# An Antibody on Phosphoglycerate Mutase, Mutation by Mutation

The target was phosphoglycerate mutase from Micromonosporaceae, possibly one domain of the full protein.

Target sequence: MLVSCQEPKARQTLEPAGHVFTDARFNEVARNEPYHGDFRARRSAYLAGADHPGWEPREQVAARFDAGISHWHLRAATRPLVVATHGMAMTLWLADAINLADPPGFWDDIRLPDLFEVNLASRTADRVVSTLLFQSP

Starting antibody, heavy and light variable domains: VH: QVQLQESGPGLVAPSQSLSITCTVSGFSLTRYNVNWVRQPPGKGLEWLGMIRKNGDTDYNSALKSRLSISKDNSKSQVFLKMNSLHTDDTARYYCARSKFGRLDYWGQGTTLTVSS VL: DIVLTQSPASLSASVGETVTITCRASGNIDGFVAWYQQKQGKSPQLLVYYTEILGDGVPSRFSGSGSGTQYSLKINSLQPDDFGSYYCQHFYNSPWTFGGGTKLEIK

Predicted starting complex, target first:
């Protein structure tokens, strides 16, 4: 089962592997970043708990992401669920789903592209070796 | 097995303060948020506030000036304090666990009566 | 604050009937709705969250639906154990609020 946020680049990453559904619940954090400056510092602070005017509340991001996972997991049945999404939204969901110790650190270490296998029973997220593994012809 | 249990004074005079303790087991307060909800006799549910796994709090807007929620992670305890009690504060008080916004496990509740 | 208005406030029905309870929000809550059942003298129990997802162990005769400001809980083929009070709750933004409740009584 392949699902993507609405951003075309995320969908296009999965399309070589089959039909991709889209779901806005996996979209990146809605936010107001209208200036030049240290946007990575503001994003890191937000992931650590800072509130920024015009940014989507962290709990709302985590909740909508979890709603998307719940919806598609049910529909995937015994098939694996693969979600193409964005770093901050995924990090916020993982922070609650598997109790990440350092959400800002996890987010800062995300590669582009990257692939994680999430095990909710063992509360782990493991990077899958080599980005070439999920780029099928 | 997830459990939450409230304990409180039962009867308190008006203008005094309330302190209720929620003792939890089967989960860690560093991984889940805990909420307080009350129910006046014969009436509906009212959300009072929560304390998040990281210690941040949020409160019911109408009661915010009188409420304080705190916790001790090592003792698995969450505390509700309410000042300037009124007879309208008579209710059953629940603590409830949440993750991603839903209240999935509730305590039995403890009854508070505010009366002279 | 978002106000949730439940309808009806009370409802009488027979075992085997199908009932629908509604919850209207004063502003968009974007599907962040949960439903709780409270039997007399007991604590509330989670039935449905994210509008449509059943809680663990909840029978499939319960279903939730809705979008925007309008949400519903449907109970098919009522069982004796289903009588009690039902509450909707939103968790879209702070503060969280509950609906006023719906008391479901045996006819």
């Amino acid at each position: 089962m392949l699902v993507s946020c609405q951003e075309p680049k995320a969908r296009q990453t999965l399309e070589p592997a089959g039909h991709v559904f889209t779901d806005a619940r996996f979209n990146e954090v809605a936010r107001n970043e209208p200036y030049h400056g240290d946007f990575r510092a503001r994003r890191s602070a937000y992931l650590a708990g800072a509130d920024h005017p015009g940014w989507e509340p962290r709990e709302q991001v985590a909740a909508r992401f979890d709603a998307g996972i719940s919806h598609w997991h049910l529909r995937a049945a015994t098939r694996p669920l693969v979600v193409a999404t964005h770093g901050m939204a995924m990090t916020l969901w993982l922070a609650d789903a598997i109790n990440l110790a350092d959400p800002p650190g996890f987010w800062d270490d995300i590669r582009l592209p990257d692939l994680f296998e999430v095990n909710l029973a063992s509360r782990t997220a493991d990077r899958v070796v080599s980005t070439l593994l999920f780029q099928s012809p | 097995q997830v459990q939450l249990q409230e304990s409180g004074p039962g009867l308190v005079a008006p203008s005094q303060s309330l302190s209720i303790t929620c003792t939890v087991s089967g989960f860690s307060l560093t991984r889940y948020n805990v909420n307080w909800v009350r129910q006046p006799p014969g009436k509906g549910l009212e959300w009072l506030g929560m304390i998040r796994k990281n210690g941040d709090t949020d409160y019911n807007s109408a009661l915010k000036s009188r409420l304080s929620i705190s916790k001790d992670n090592s003792k698995s305890q969450v505390f509700l304090k309410m000042n300037s009690l009124h007879t309208d504060d008579t209710a059953r008080y629940y603590c409830a666990r949440s993750k991603f916004g839903r209240l999935d496990y509730w305590g039995q509740g403890t009854t508070l009566t505010v009366s002279s | 604050d978002i106000v949730l208005t439940q309808s009806p406030a009370s409802l009488s029905a027979s075992v085997g009937e199908t009932v629908t309870i509604t919850c209207r929000a004063s502003g968009n809550i974007d599907g962040f709705v949960a439903w709780y059942q409270q039997k007399q003298g007991k604590s509330p129990q989670l039935l449905v969250y994210y509008t449509e997802i059943l809680g663990d162990g909840v029978p499939s005769r319960f279903s939730g639906s809705g979008s925007g400001t309008q949400y519903s809980l449907k109970i098919n083929s009522l069982q004796p154990d289903d009588f009690g009070s039902y509450y909707c709750q939103h968790f879209y933004n702070s503060p969280w609020t509950f609906g006023g409740g719906t008391k479901l009584e045996i006819k």

Everything reported here, structures and outcomes alike, was computed from a model's own judgment of the interface, and nothing was measured.

## 1. Heavy T30P / light Y92K

Residues are counted sequentially along each chain. The parent, meaning the best design so far, was here the starting antibody. Heavy T30, in CDR-H1, made only a marginal contact with the target's N99. Light Y92, in CDR-L3, packed against the target's Q60 and also held it through a hydrogen bond from its own backbone.

With T30P/Y92K installed, the antibody was predicted to prove a superior binder, and both mutations were carried forward.

The new contacts do not explain that gain. P30 had no steady contact, and K92 only grazed Q60. Elsewhere, light I53 picked up packing on the target's L74, while heavy F100 lost its packing on A63. The two mutations came together, so neither can claim the credit.

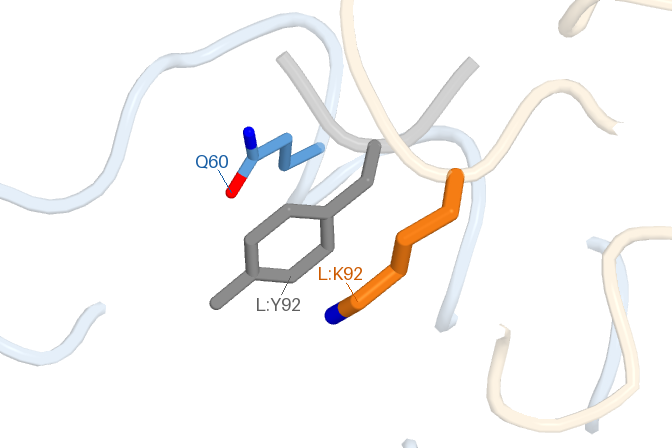
Light Y92K near the target's Q60, with the old side chain in gray, the new one in orange and the target residue in blue. Throughout, dashed lines are the polar contacts of just the one model drawn; some don't hold up in repeat predictions, and the text doesn't count them.

## 2. Light Y50K

Light Y50 sits in CDR-L2. In the parent it hydrogen-bonded to the target's D66 and packed on D66, A67 and S70. The mutation put a long, positively charged chain where an aromatic ring had been, facing an acidic residue.

If the antibody took on Y50K, its engagement with the target would likely be severely impaired. The parent stayed as it was.

The model could not settle on a trustworthy placement for K50, so there are no new contacts to read. Lysine could in principle pair with D66, but the likely problem is the lost ring: a flexible charged chain is a poor substitute for a broad aromatic surface.

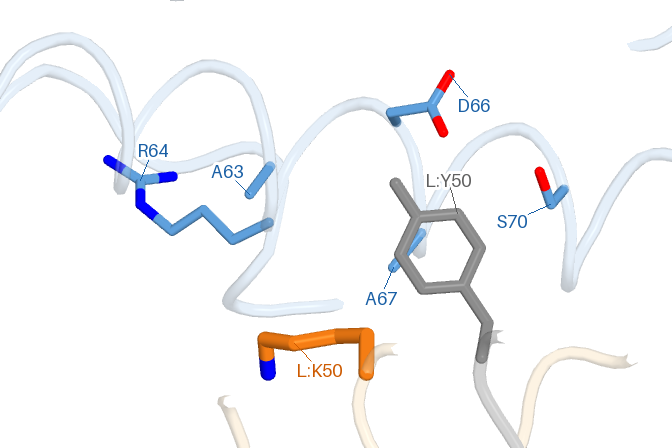
Light Y50K, drawn with the target's A63, R64, D66, A67 and S70.

## 3. Heavy N33G

Heavy N33, in CDR-H1, made a hydrogen bond to the target's E59. Glycine has no side chain beyond a hydrogen atom, so this mutation tested what the asparagine was contributing.

Against the parent, N33G was predicted to leave the antibody a poorer binder, and it was dropped.

G33 had no steady contact with the target. The simplest inference is that the polar side chain was worth having opposite E59, and glycine had nothing to offer in its place.

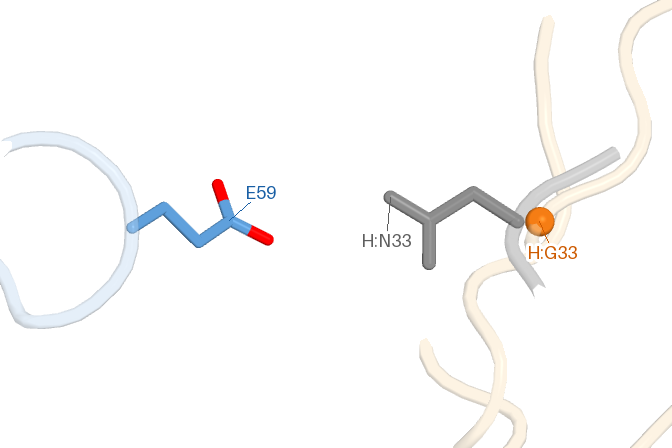
Heavy N33G, drawn with the target's E59.

## 4. Heavy R31Y / heavy L103M

Heavy R31, in CDR-H1, packed on the target's N99. In the starting antibody it also lay close to the target's R123, which carries the same positive charge. Heavy L103, in CDR-H3, had no steady contact with the target.

Effect on affinity, as predicted for R31Y/L103M: beneficial. Both mutations joined the parent.

Y31 kept the packing on N99, and M103 still touched nothing steadily. Around them the interface shifted. Heavy F100 packed on A63 again, light F32 packed on Q60, and light Y49 formed a hydrogen bond to S70. Light Y50 gave up its hydrogen bond to D66 and its packing on D66 and S70. Removing a positive charge from the neighborhood of R123 may have helped, though the pair was never separated.

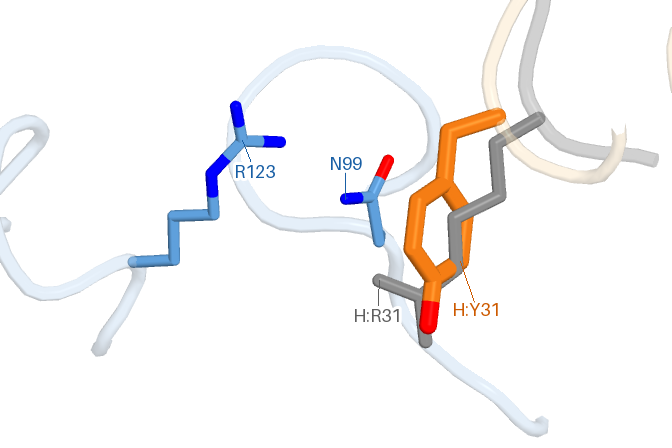
Heavy R31Y, drawn with the target's N99 and R123.

## 5. Light Y49N / light Y50D

Light Y49 is a framework residue just before CDR-L2, and in the parent it hydrogen-bonded to the target's S70. Its neighbor Y50 now packed on the target's R25, A63, R64 and A67. This mutant replaced both tyrosines at once, one with a small polar residue and one with an acid.

In the Y49N/Y50D mutant, the bond with the target was predicted to be far weaker than in the parent, which was kept.

N49 made no steady contact. D50 still packed on A67, but it sat close to D66, another negative charge. Light F91 gained packing on A63, while light K92 lost its packing on Q60. Repulsion between D50 and D66 is a plausible part of the damage, but the share belonging to Y49N cannot be separated out.

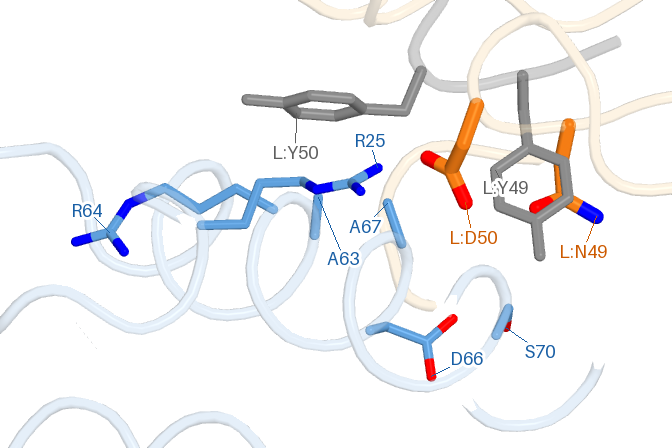
Light Y49N and Y50D, drawn with the target's R25, A63, R64, D66, A67 and S70.

## 6. Heavy F100I

Heavy F100, in CDR-H3, touched more of the target than most of its neighbors did. It packed on A62, A63, D66, W93, D96 and A97. Isoleucine is also greasy, but it is smaller and has no ring.

With F100I installed, the antibody was predicted to prove an inferior binder, and the phenylalanine stayed.

I100 packed only on A63 and D66. Light Y50 regained its hydrogen bond to D66 and its packing on D66 and S70. Against that, heavy R52 lost its packing on E59, light F32 its packing on Q60, and light Y49 its hydrogen bond to S70. The likely reason is size: isoleucine was too small to cover everything the phenylalanine had covered.

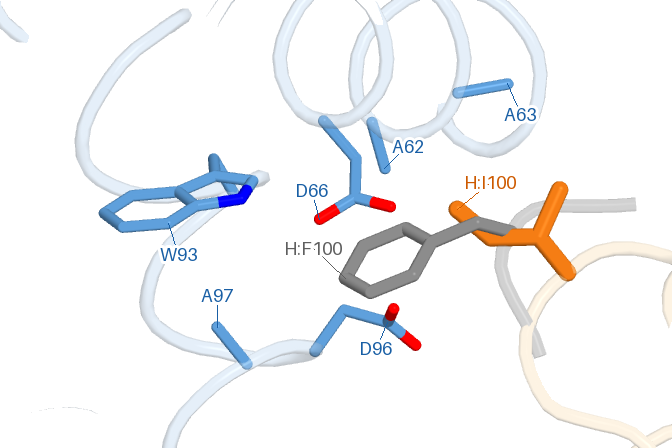
Heavy F100I, drawn with the target's A62, A63, D66, W93, D96 and A97.

## 7. Light I53V

Light I53, in CDR-L2, packed on the target's A67 and H71. Valine has the same branched, greasy character and is one carbon shorter.

If the antibody took on I53V, its engagement with the target would likely be preserved. With nothing gained, the parent was left alone.

V53 kept A67 and lost H71, while light Y49 added packing on A67. The change was small and the side chain stayed hydrophobic, which probably explains why so little moved.

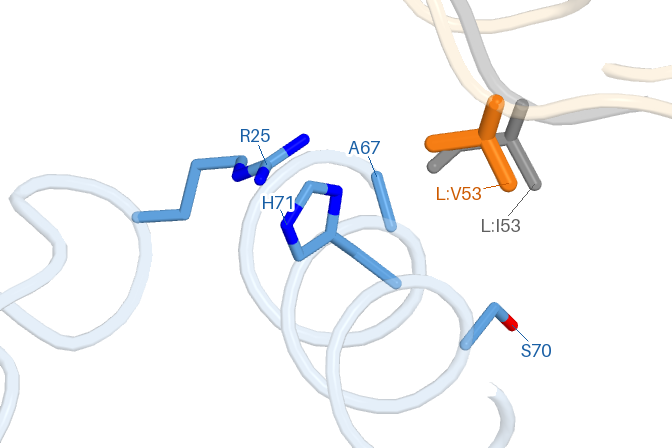
Light I53V, drawn with the target's R25, A67, S70 and H71.

## 8. Heavy R52V / heavy F100Y

Heavy R52, in CDR-H2, packed on the target's E59 and formed a salt bridge with it. Heavy F100 still covered A62, A63, D66, W93, D96 and A97. The mutant removed the arginine's charge and, at the same time, added a hydroxyl to the aromatic ring in CDR-H3.

Against the parent, R52V/F100Y was predicted to leave the antibody a far poorer binder, and neither mutation was kept.

No reliable placement emerged for V52 or Y100, so the new contacts cannot be described. Valine cannot form a salt bridge with E59, which may account for some of the loss. How much F100Y added is unknown.

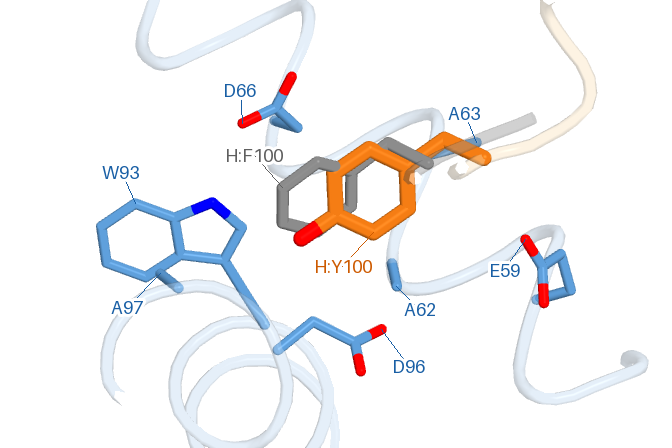
Heavy F100Y, drawn with the target's E59, A62, A63, D66, W93, D96 and A97.

## 9. Heavy R102H / light I53Q

Heavy R102, in CDR-H3, formed a salt bridge with the target's D66. Light I53 packed on A67 and H71. The mutant put histidine in the first position and the polar glutamine in the second.

Effect on affinity, as predicted for R102H/I53Q: detrimental. The parent was retained.

H102 made no steady contact. Q53 did find a partner, with its side chain hydrogen-bonding to the backbone of S70 and packing on that residue. Light Y50 also regained its hydrogen bond to D66 and its packing there. Heavy F100, however, lost W93 and A97, and light F32 lost Q60. The missing salt bridge is a reasonable suspect, since histidine is shorter than arginine and often uncharged, but the two mutations were not tested apart.

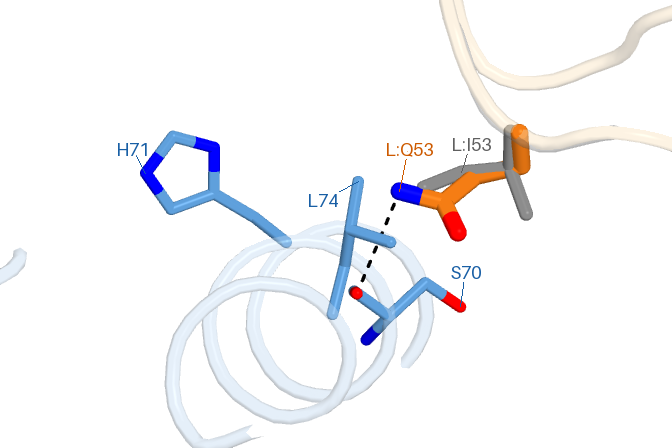
Light I53Q, with the old binder laid onto the new pose and the target's S70, H71 and L74 drawn.

## 10. Heavy R52Y / light Y50V

Here heavy R52, with its packing and salt bridge on the target's E59, became tyrosine. Light Y50, packed on R25, A63, R64 and A67, became valine.

In the R52Y/Y50V mutant, the bond with the target was predicted to be far weaker than in the parent, so both original residues remained.

Y52 still packed on E59, but without a salt bridge. V50 held on to A63 and A67 and lost both arginines. Light Y49 formed a hydrogen bond to D66, light I53 packed on S70, and light F91 packed on A63, while light K92 lost its packing on Q60. The mutant gave up a charge opposite E59 and a ring at light 50, and either loss could have mattered.

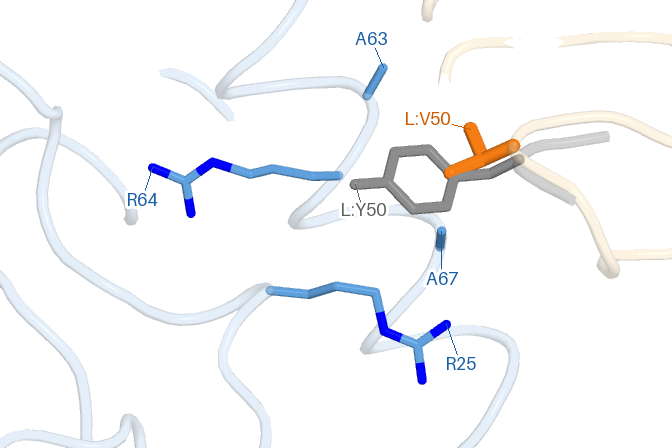
Light Y50V, drawn with the target's R25, A63, R64 and A67.

## 11. Light F32Y

Light F32, in CDR-L1, packed on the target's Q60 and A63. Tyrosine keeps the ring and adds a hydroxyl.

With F32Y installed, the antibody was predicted to prove an equivalent binder, and the parent did not change.

Y32 packed on Q60 and R64, lost A63, and used its side chain to hydrogen-bond to the backbone of Q60. Heavy N33 gained a hydrogen bond to E59. The ring survived, and the new polar contact probably did no more than offset what was given up.

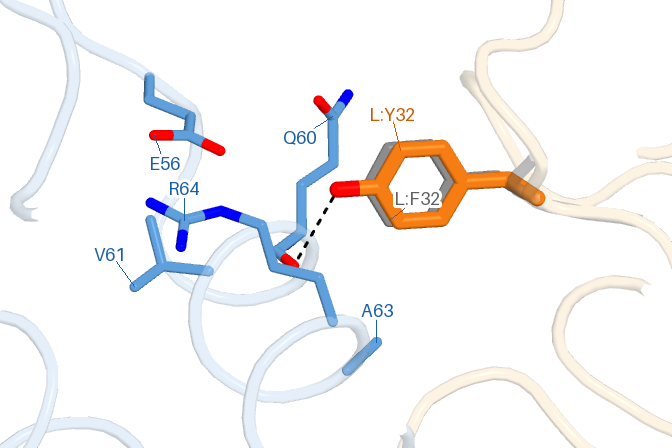
Light F32Y, drawn with the target's E56, Q60, V61, A63 and R64.

## 12. Heavy R102E

This mutation returned to heavy R102 and its salt bridge with the target's D66, this time on its own. Glutamate reversed the charge.

If the antibody took on R102E, its engagement with the target would likely be impaired. The arginine stayed.

E102 had no steady contact. Heavy K99 formed a salt bridge with D66 instead, but lost its hydrogen bond to the backbone of D96 and its packing on that residue. Heavy F100 lost W93, while heavy Y31 gained packing on R123 and light I53 gained packing on S70. The likely reason is charge: an acid at this position would be repelled by D66, where arginine had been attracted.

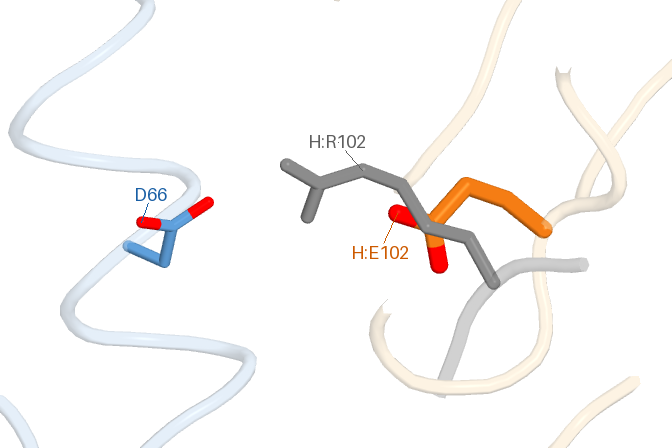
Heavy R102E, drawn with the target's D66.

## 13. Heavy Y31G / light E52Y

Heavy Y31 packed on the target's N99. Light E52, in CDR-L2, formed a salt bridge with R25 and a hydrogen bond to H71. The mutant stripped the first side chain away and exchanged the second for an aromatic one.

Against the parent, Y31G/E52Y was predicted to leave the antibody an essentially unchanged binder, and it was not adopted.

G31 was left with only a glancing contact to N99. Y52 hydrogen-bonded to both R25 and H71 and packed on H71. Heavy Y32 gained a hydrogen bond to R123, the side chain of heavy K53 gained one to the backbone of A95, and light I53 traded H71 for S70. Tyrosine can both hydrogen-bond and pack, which may be why it stood in for the glutamate. A gain and a loss could also be hiding each other in this pair.

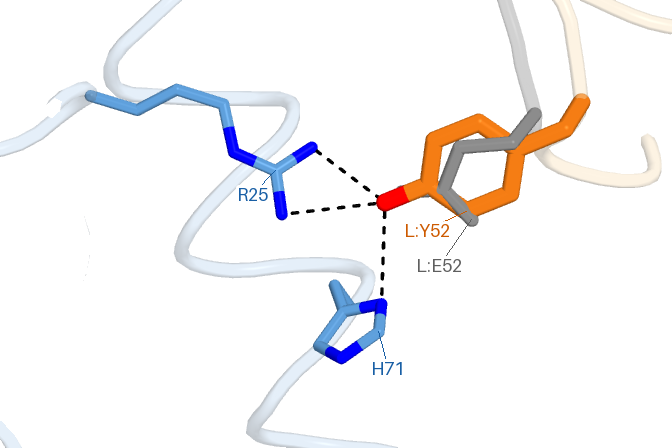
Light E52Y, drawn with the target's R25 and H71.

## 14. Heavy G101L

Heavy G101 lies in CDR-H3, between F100 and R102, and had no steady contact with the target. Leucine gave that position a sizeable greasy side chain.

Effect on affinity, as predicted for G101L: beneficial. The mutation was carried forward.

L101 packed on the target's E59, Q60 and A63. Heavy N33 gained a hydrogen bond to E59, and light K92 lost its packing on Q60. G101L was made alone, so the predicted gain belongs to it, most likely because a hydrophobic side chain now covered surface that glycine had left bare.

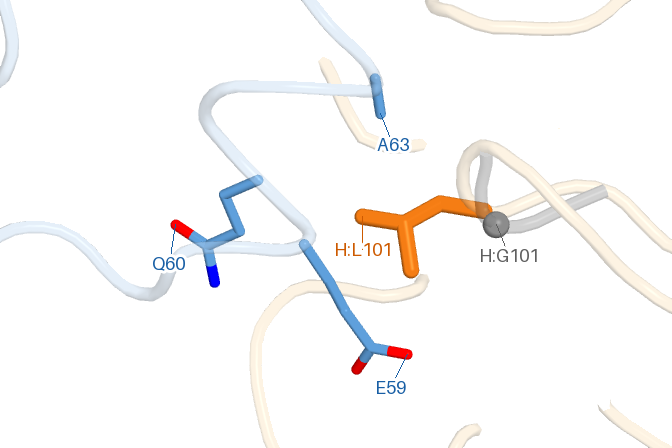
Heavy G101L, drawn with the target's E59, Q60 and A63.

## The best design, and what this target wants

The G101L mutant finished as the best design, and was predicted to bind far better than the starting antibody. It carried heavy T30P, R31Y, G101L and L103M, with light Y92K.

Final antibody, heavy and light variable domains: VH: QVQLQESGPGLVAPSQSLSITCTVSGFSLPYYNVNWVRQPPGKGLEWLGMIRKNGDTDYNSALKSRLSISKDNSKSQVFLKMNSLHTDDTARYYCARSKFLRMDYWGQGTTLTVSS VL: DIVLTQSPASLSASVGETVTITCRASGNIDGFVAWYQQKQGKSPQLLVYYTEILGDGVPSRFSGSGSGTQYSLKINSLQPDDFGSYYCQHFKNSPWTFGGGTKLEIK

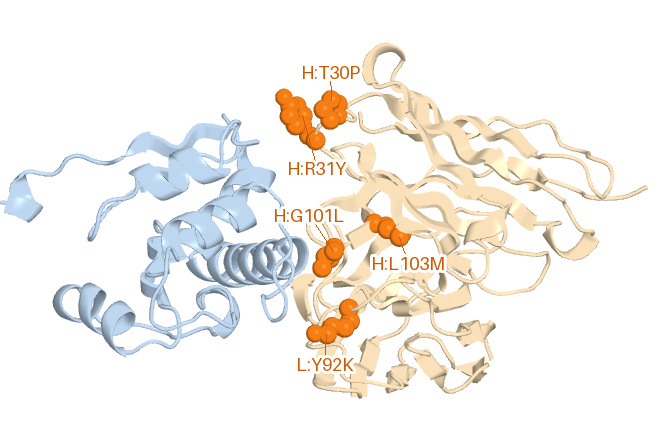
The whole final complex, with the target in pale blue, the binder in pale orange, and the side chains that differ from the start as orange spheres.

The predictions favor a greasy center ringed by matched charges. At the center, heavy 100 wants phenylalanine: isoleucine was predicted worse by itself, and tyrosine failed only in company with R52V. Beside it, heavy 101 wants a hydrophobic side chain such as leucine rather than glycine.

Around that center the target presents acids. Heavy 102 favors arginine facing D66. Glutamate was predicted worse alone, and histidine worse alongside I53Q. Heavy 52 also favors arginine, facing E59, although both of its replacements were tested with a second mutation. Heavy 33 prefers asparagine to glycine. Heavy K53 and K99 both met D96 in the final model, but neither was ever mutated, so their value is inferred from contacts alone.

On the light chain, position 50 wants tyrosine. Lysine was predicted far worse alone, and aspartate and valine far worse in pairs. Position 32 accepts phenylalanine or tyrosine. Position 53 accepts isoleucine or valine, while the case against glutamine is clouded by R102H.

What the predictions advise against is an acid facing D66, the loss of the ring at light 50, and a shrunken side chain at heavy 100. The benefits of T30P/Y92K and of R31Y/L103M are best treated as belonging to each pair, since no mutant took them apart.